Biochemist: The target is PhnG from *Rhizobium album*, part of the carbon-phosphorus lyase system that lets bacteria draw phosphorus from phosphonates. The chain may be one domain of it. The binder is an 81-residue minibinder.
Target sequence: MTPRSAVPEAEDRRDWMGVLARAPLDLLRASVEGRRPEARRLVGPEVGRIQLRATAPVTGTPFHLGEATVTRCVVEIDGRHGYAVVLGSDAERAELAAVLDALLQDPHRHATLAAELLEPAAAAITERRRRKAGAAQATAAHFFTAARTP
Starting binder: MSLEEKYVDLLNGLAAGDKDSLSLAKDLVIEIIEDMDMSKEDKLNFLENVESEVKFFLKFYKNYEESLSIIEKGLEIVKSQ

This is the structural model for those sequences.
Amino acid sequence: MTPRSAVPEAEDRRDWMGVLARAPLDLLRASVEGRRPEARRLVGPEVGRIQLRATAPVTGTPFHLGEATVTRCVVEIDGRHGYAVVLGSDAERAELAAVLDALLQDPHRHATLAAELLEPAAAAITERRRRKAGAAQATAAHFFTAARTP
Amino acid sequence: MSLEEKYVDLLNGLAAGDKDSLSLAKDLVIEIIEDMDMSKEDKLNFLENVESEVKFFLKFYKNYEESLSIIEKGLEIVKSQ
Repeated sequence: MTPRSAVPEAEDRRDWMGVLARAPLDLLRASVEGRRPEARRLVGPEVGRIQLRATAPVTGTPFHLGEATVTRCVVEIDGRHGYAVVLGSDAERAELAAVLDALLQDPHRHATLAAELLEPAAAAITERRRRKAGAAQATAAHFFTAARTP
Repeated sequence: MSLEEKYVDLLNGLAAGDKDSLSLAKDLVIEIIEDMDMSKEDKLNFLENVESEVKFFLKFYKNYEESLSIIEKGLEIVKSQ
């Protein structure tokens, strides 16, 4: 695991963007209270579609060939761009994630947000994946485990 | 990890400017090219959607050129199948 510096780096940003995309919504909401300078929306939040392969089994419902929705948002706060793409049709999550991405890039806010938002969110994501793996024998996938994915 | 999660991770990596975004792009493109259940049309549609999204958001991305080149190369390979 790479030691974390006081100044955010691109590898750290990729990691927290993944956490933000998957974090509990209530935690995202709580993390912007009292910390949000005015954000300017540059893109969205807006819903888009992506084509997926047809891998879902037939279940008796109408066939829907492999489409999923994503929601994207870009904001600007104090000259920094916050960017989010999240799965689903979730404008609030996308905007909150974009705002928090921008705030996390601010070295004056970063350490507090990492401790109060990123750490509990990563733990919640890990616990959610553990519960799913235990119920279905599925391979556990952890965003902030001790191992890094390339 | 699902294909849609890999897509999201790639886009977020490009926005972050993380140079591991190239590895994400390579892995995604290889997975699509080698998929034995997807038709050629499905592979093209997926990679064209990826290419379009990256091109639309270029001004918000950093270190994207090699990743975009890999995606475009993947499209050429699938078109030739």
What does the site look like?

Structural biologist: It is a greasy surface ringed by positive charge. Target strands supply L42, V43, V74, Y83, V85 and L87, a target helix supplies R13, R14, M17 and R22, and a loop adds L52, R53 and A54. R72 lies on a strand. The binder has three helices, and helices 1 and 3 make most of the contacts. Every structure and every verdict here is computed, not measured at the bench.

Biochemist: The first variant is E5L+N12I, both in binder helix 1. E5 only grazes target R22, L87 and R129, while N12 rests on target M17. What happens?

Structural biologist: The pair is computed to be strongly favorable and becomes the template. L5 now sits against target L87, and I12 covers R14 and M17. Nonpolar side chains probably suit this patch better, though the pair doesn't show which replacement matters more. Binder D18 loses its salt bridge with target R14.

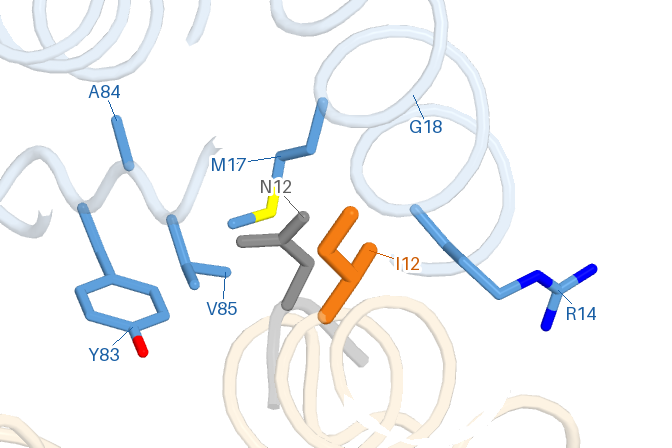
N12I in close-up, old side chain gray and new one orange, with target R14, M17, G18, Y83, A84 and V85 in blue. In every panel, a dashed line is a polar contact in that particular model; the discussion ignores those that don't recur across predictions.

Biochemist: Next is L11F+L58P. L11, in helix 1, touches target V85; L58, in helix 3, touches target Y83.

Structural biologist: That variant is computed to be unfavorable, so the template stands. F11 keeps V85, but P58 has no lasting contact, and binder Y61 loses a hydrogen bond to target R13. Proline fits poorly inside a helix, which may contribute.

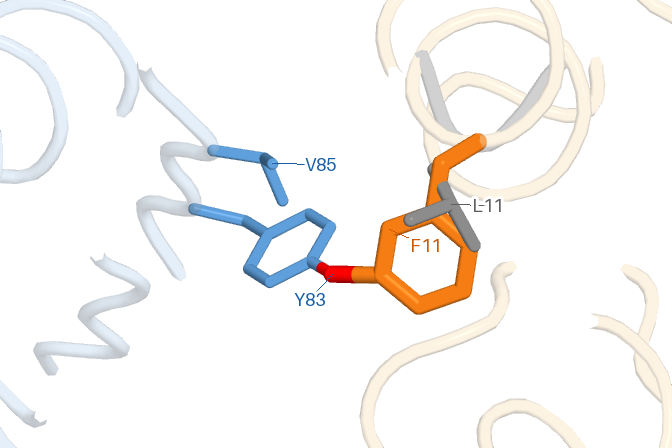
L11F in close-up, with target Y83 and V85.

Biochemist: Then I12Y+E53A+F56M+L58A. I12 covers target R14 and M17. The other three are in helix 3: E53 pairs with target R72, F56 meets V43 and L58 meets Y83.

Structural biologist: Computed to be strongly unfavorable; the template is unchanged. Y12 actually gains neighbors, including A21, Y83 and V85, plus a hydrogen bond to the V85 backbone. But A53 gives up the salt bridge, and M56 and A58 make no steady contact. Those losses probably outweigh the tyrosine's gains.

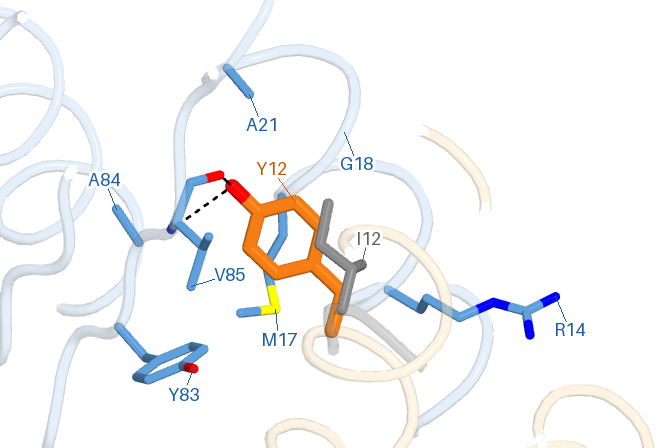
I12Y in close-up, with target R14, M17, G18, A21, Y83, A84 and V85.

Biochemist: Consider S21A+D42E+N49D+F60D. S21, in helix 2, sits loosely near target R14. In helix 3, D42 has a salt bridge with target R53 and a hydrogen bond to the A54 backbone, and N49 bonds to the Q51 backbone. F60, in the final loop, covers L42, V43, V74 and H81.

Structural biologist: The predictions call it strongly unfavorable, and the template stays. E42 keeps both polar interactions and A21 touches R14, but D49 loses its hydrogen bond and D60 is left only near H81. A charged group probably cannot replace phenylalanine on that greasy patch.

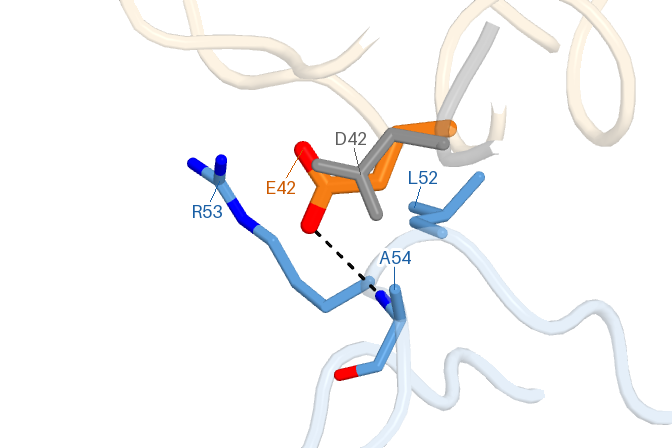
D42E in close-up, with target L52, R53 and A54.

Biochemist: How about A15R+D42E+F46W+K62R? A15, in helix 1, touches target M17 and Y83, and its backbone bonds to R13. D42 holds R53, F46 in helix 3 covers L52, and K62, near the chain's end, touches nothing steadily.

Structural biologist: This is computed to be strongly unfavorable, and the template remains. The predicted placement is too uncertain to read new contacts from. Arginine is far bulkier than alanine and may crowd position 15, but the group leaves the cause open.

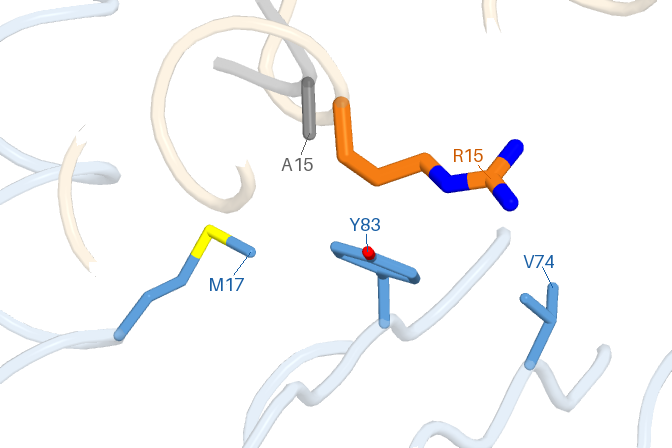
A15R in close-up, with target M17, V74 and Y83.

Biochemist: The next variant is I12S+D18S+K26Q+F60K. I12 covers R14 and M17, D18 in the loop after helix 1 touches target A10, K26 in helix 2 has no steady contact, and F60 covers its four-residue patch.

Structural biologist: Again a strongly unfavorable result is computed, with no change of template. S12 keeps only M17, K60 keeps only H81, and S18 and Q26 touch nothing lasting. Swapping two nonpolar side chains for polar ones probably costs greasy contact.

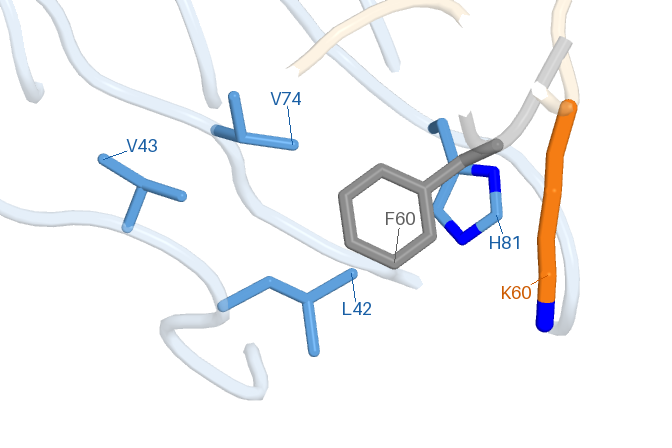
F60K in close-up, with target L42, V43, V74 and H81.

Biochemist: Now a single replacement, F57L. F57, in helix 3, reaches target V43, R72, V74 and Y83.

Structural biologist: On its own it is computed to be unfavorable, so F57 stays. L57 holds only Y83, and binder L3 and Y7 also lose contacts around L52. Leucine is nonpolar too, so the likely shortfall is phenylalanine's size or aromatic ring.

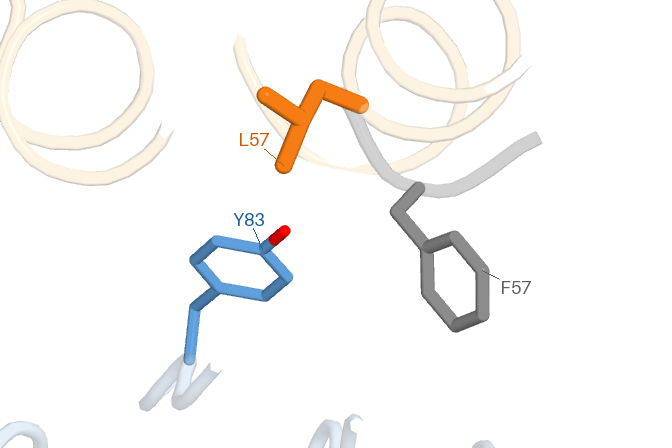
F57L in close-up, with the old binder laid onto the new pose and target Y83 drawn.

Biochemist: What of E53A+F57K, which removes the acid facing target R72 and puts a charge where F57 covers V43, R72, V74 and Y83?

Structural biologist: It is computed to be strongly unfavorable, and the template holds. No dependable placement emerges, so there are no new contacts to trust. Lysine near R72 would add like charge, a plausible part of the problem.

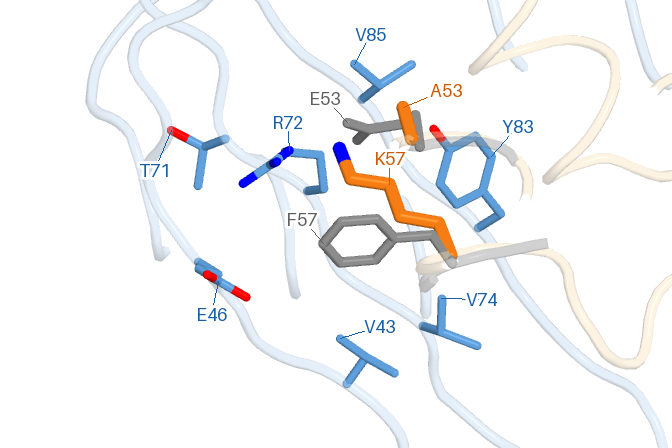
F57K and E53A in close-up, with the variant laid onto the earlier design's pose and target V43, E46, T71, R72, V74, Y83 and V85 drawn.

Biochemist: Then L11M+L24A+D42E+E53D. L11 touches V85, L24 in helix 2 touches R14, D42 holds R53 and the A54 backbone, and E53 pairs with R72.

Structural biologist: This one is computed to be neutral, and the template is kept. M11 shifts to Y83 and A24 nearly loses R14. E42 keeps its salt bridge but not its hydrogen bond, while D53 still pairs with R72. Keeping both acids may explain why so little changes.

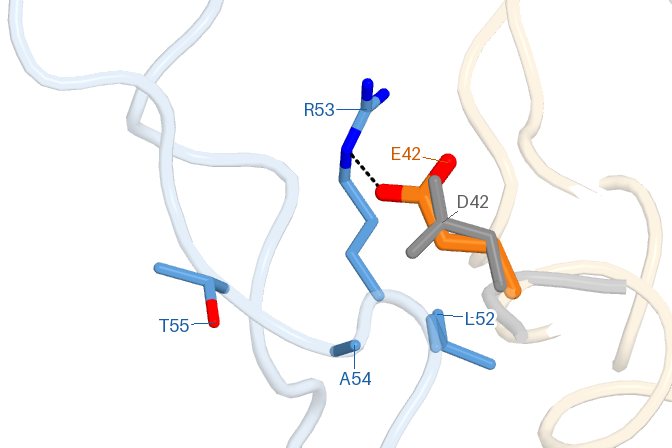
D42E in close-up, with target L52, R53, A54 and T55.

Biochemist: D20K comes alone. D20, in helix 2, lies close to target E11, acid near acid.

Structural biologist: The replacement is computed to be favorable and is carried into the template. K20 makes no steady contact of its own, so the likely benefit is relief of repulsion from E11.

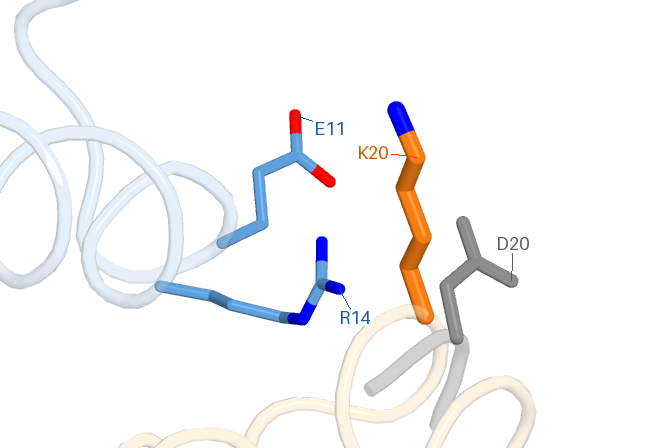
D20K in close-up, with target E11 and R14.

Biochemist: L5E puts glutamate back at position 5, where leucine rests on target L87. What does that do?

Structural biologist: It is computed to be neutral, so the template keeps L5. E5 scarcely reaches R22 or L87. A few contacts shift elsewhere, including a new hydrogen bond from Y61 to target Y83. Position 5 appears to be at the margin of the interface.

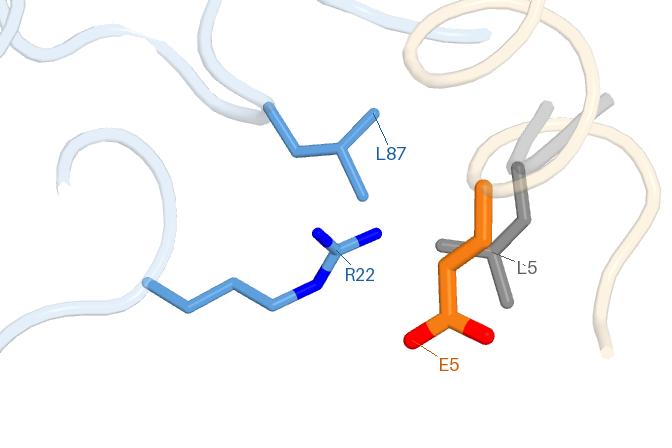
L5E in close-up, with target R22 and L87.

Biochemist: Next, F60G by itself, with F60 covering L42, V43, V74 and H81.

Structural biologist: Computed to be unfavorable; F60 stays in the template. G60 touches nothing lasting, and binder F56 and F57 lose contacts too. Glycine has no side chain to cover the patch, which probably explains the loss.

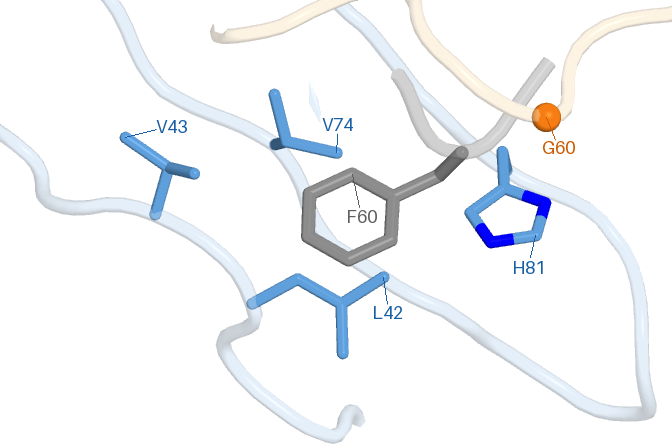
F60G in close-up, with target L42, V43, V74 and H81.

Biochemist: And E53K alone, reversing the charge that pairs with target R72?

Structural biologist: That is computed to be strongly unfavorable, and the template is unchanged. The placement becomes unreliable. Lysine would set positive against positive at R72, a likely reason.

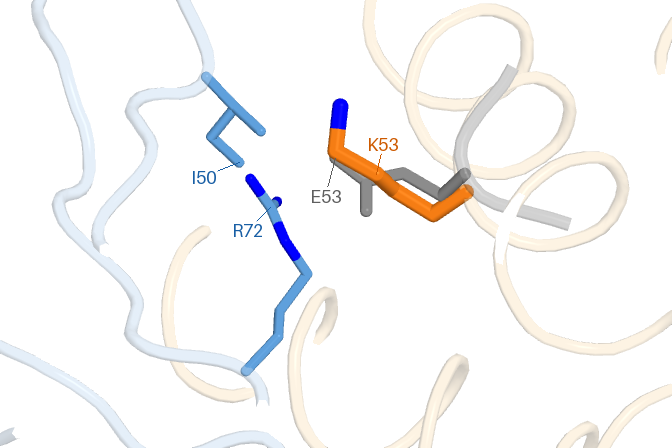
E53K in close-up, with target I50 and R72.

Biochemist: Now L3G+V8L, both in helix 1. L3 covers target L52 and R53; V8 covers V85 and L87.

Structural biologist: The pair is computed to be strongly unfavorable, so neither is kept. L8 holds both of V8's partners, while G3 has only fleeting contact. Hydrogen bonds to R53 from D37 and N45 also vanish. The missing leucine side chain is the likelier culprit, though the pair doesn't prove it.

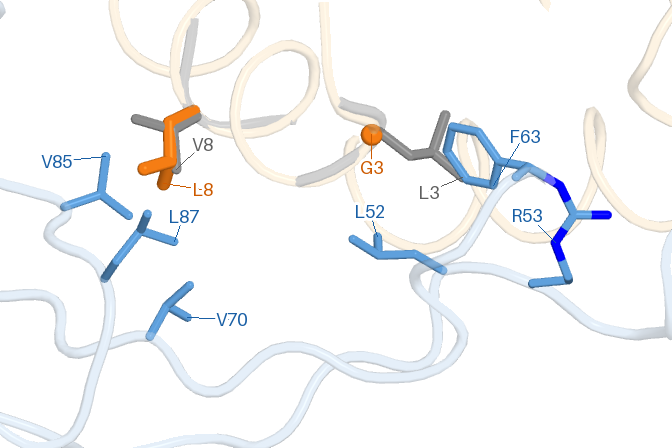
V8L and L3G in close-up, with target L52, R53, F63, V70, V85 and L87.

Biochemist: Then I12V+E41R+D42L+L58I. I12 covers R14 and M17, E41 in helix 3 sits near A54, D42 holds R53 and the A54 backbone, and L58 touches Y83.

Structural biologist: It is computed to be unfavorable, and the template stays. V12 keeps both partners, R41 and I58 have no steady ones, and L42 touches L52 and R53 without a salt bridge. Losing the acid beside R53 probably hurts.

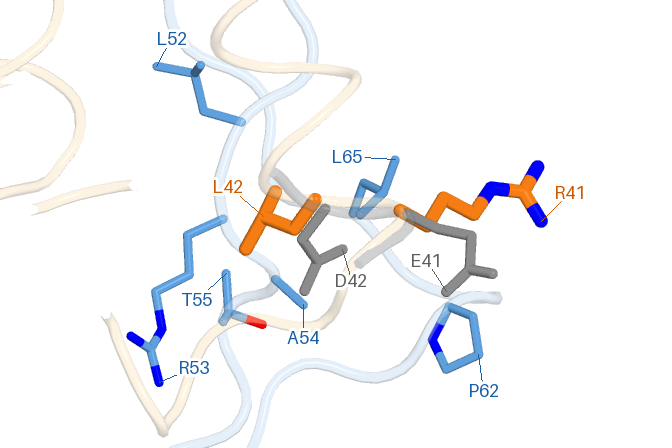
D42L and E41R in close-up, with target L52, R53, A54, T55, P62 and L65.

Biochemist: What about L5E+G13V+E53D+Y61F? L5 rests on L87, G13 in helix 1 lies near R14, and E53 pairs with R72. Y61, in the final loop, touches H81 and Y83 and bonds to the backbone of G82 and Y83.

Structural biologist: Together they are computed to be favorable and form the new template. V13 covers R14, D53 keeps its salt bridge, and F61 trades hydrogen bonds for contact with V74, H81 and Y83. D18 regains its salt bridge with R14. Added nonpolar contact may help, but the group hides each share; L5E alone is neutral.

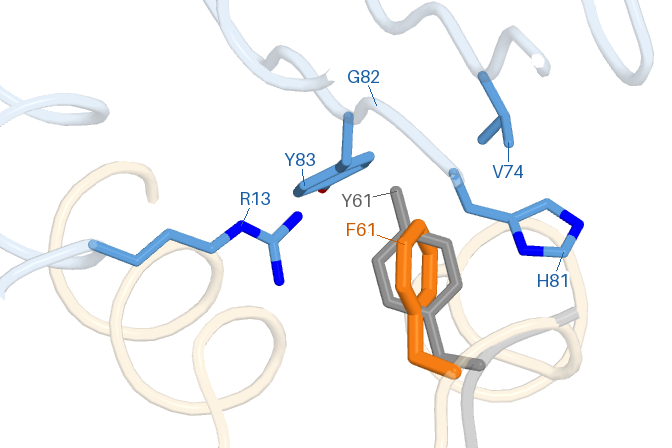
Y61F in close-up, with target R13, V74, H81, G82 and Y83.

Biochemist: Last, N45F+D53H, both in helix 3. N45 sits loosely near target Q51, L52, R53 and A54; D53 pairs with R72.

Structural biologist: This is computed to be unfavorable, so the template stands. F45 covers all four neighbors, and H53 touches R72 and Y83, but the salt bridge is gone and F57 loses Y83. Losing the acid probably outweighs the new contacts.

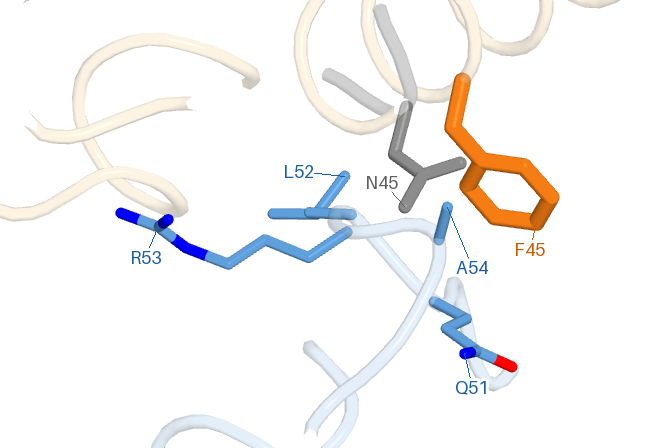
N45F in close-up, with target Q51, L52, R53 and A54.

Biochemist: So which design is best overall?

Structural biologist: The template that includes G13V and Y61F. Against the starting binder it carries N12I, G13V, D20K, E53D and Y61F, with glutamate again at position 5, and it is computed to be strongly favorable.
Final binder: MSLEEKYVDLLIVLAAGDKKSLSLAKDLVIEIIEDMDMSKEDKLNFLENVESDVKFFLKFFKNYEESLSIIEKGLEIVKSQ

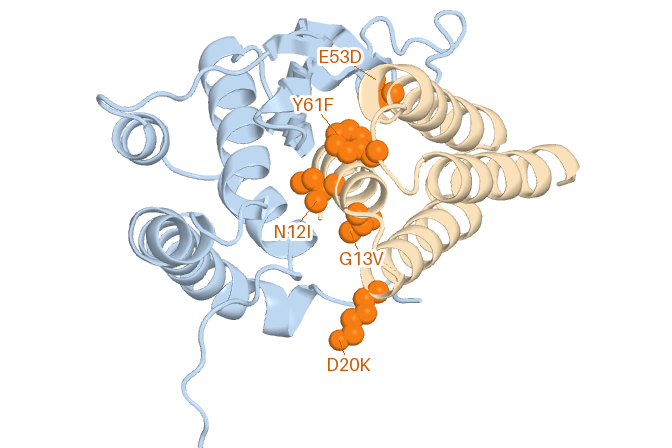
The whole final complex, target pale blue and binder pale orange, with the side chains that differ from the start as orange spheres.

Biochemist: What does this target want from a binder?

Structural biologist: The predictions favor aromatic rings at binder positions 57 and 60, over the target's V43, V74 and neighbors; single replacements at both are unfavorable. They favor an acid at 53 facing R72: aspartate or glutamate serves, and lysine alone fails badly. An acid at 42, facing R53, also looks useful, though that rests on grouped replacements.

In helix 1, the predictions lean toward leucine at 3 and a nonpolar side chain at 12, against M17. Isoleucine is the best supported there, but never tested alone. Position 5 tolerates leucine or glutamate. At 20, lysine beats aspartate near E11.

What to avoid is polar or missing side chains over the greasy strands, positive charge beside R72, and acids beside E11. New contacts alone are no guarantee: Y12 and F45 both gain them in variants that are predicted to do worse.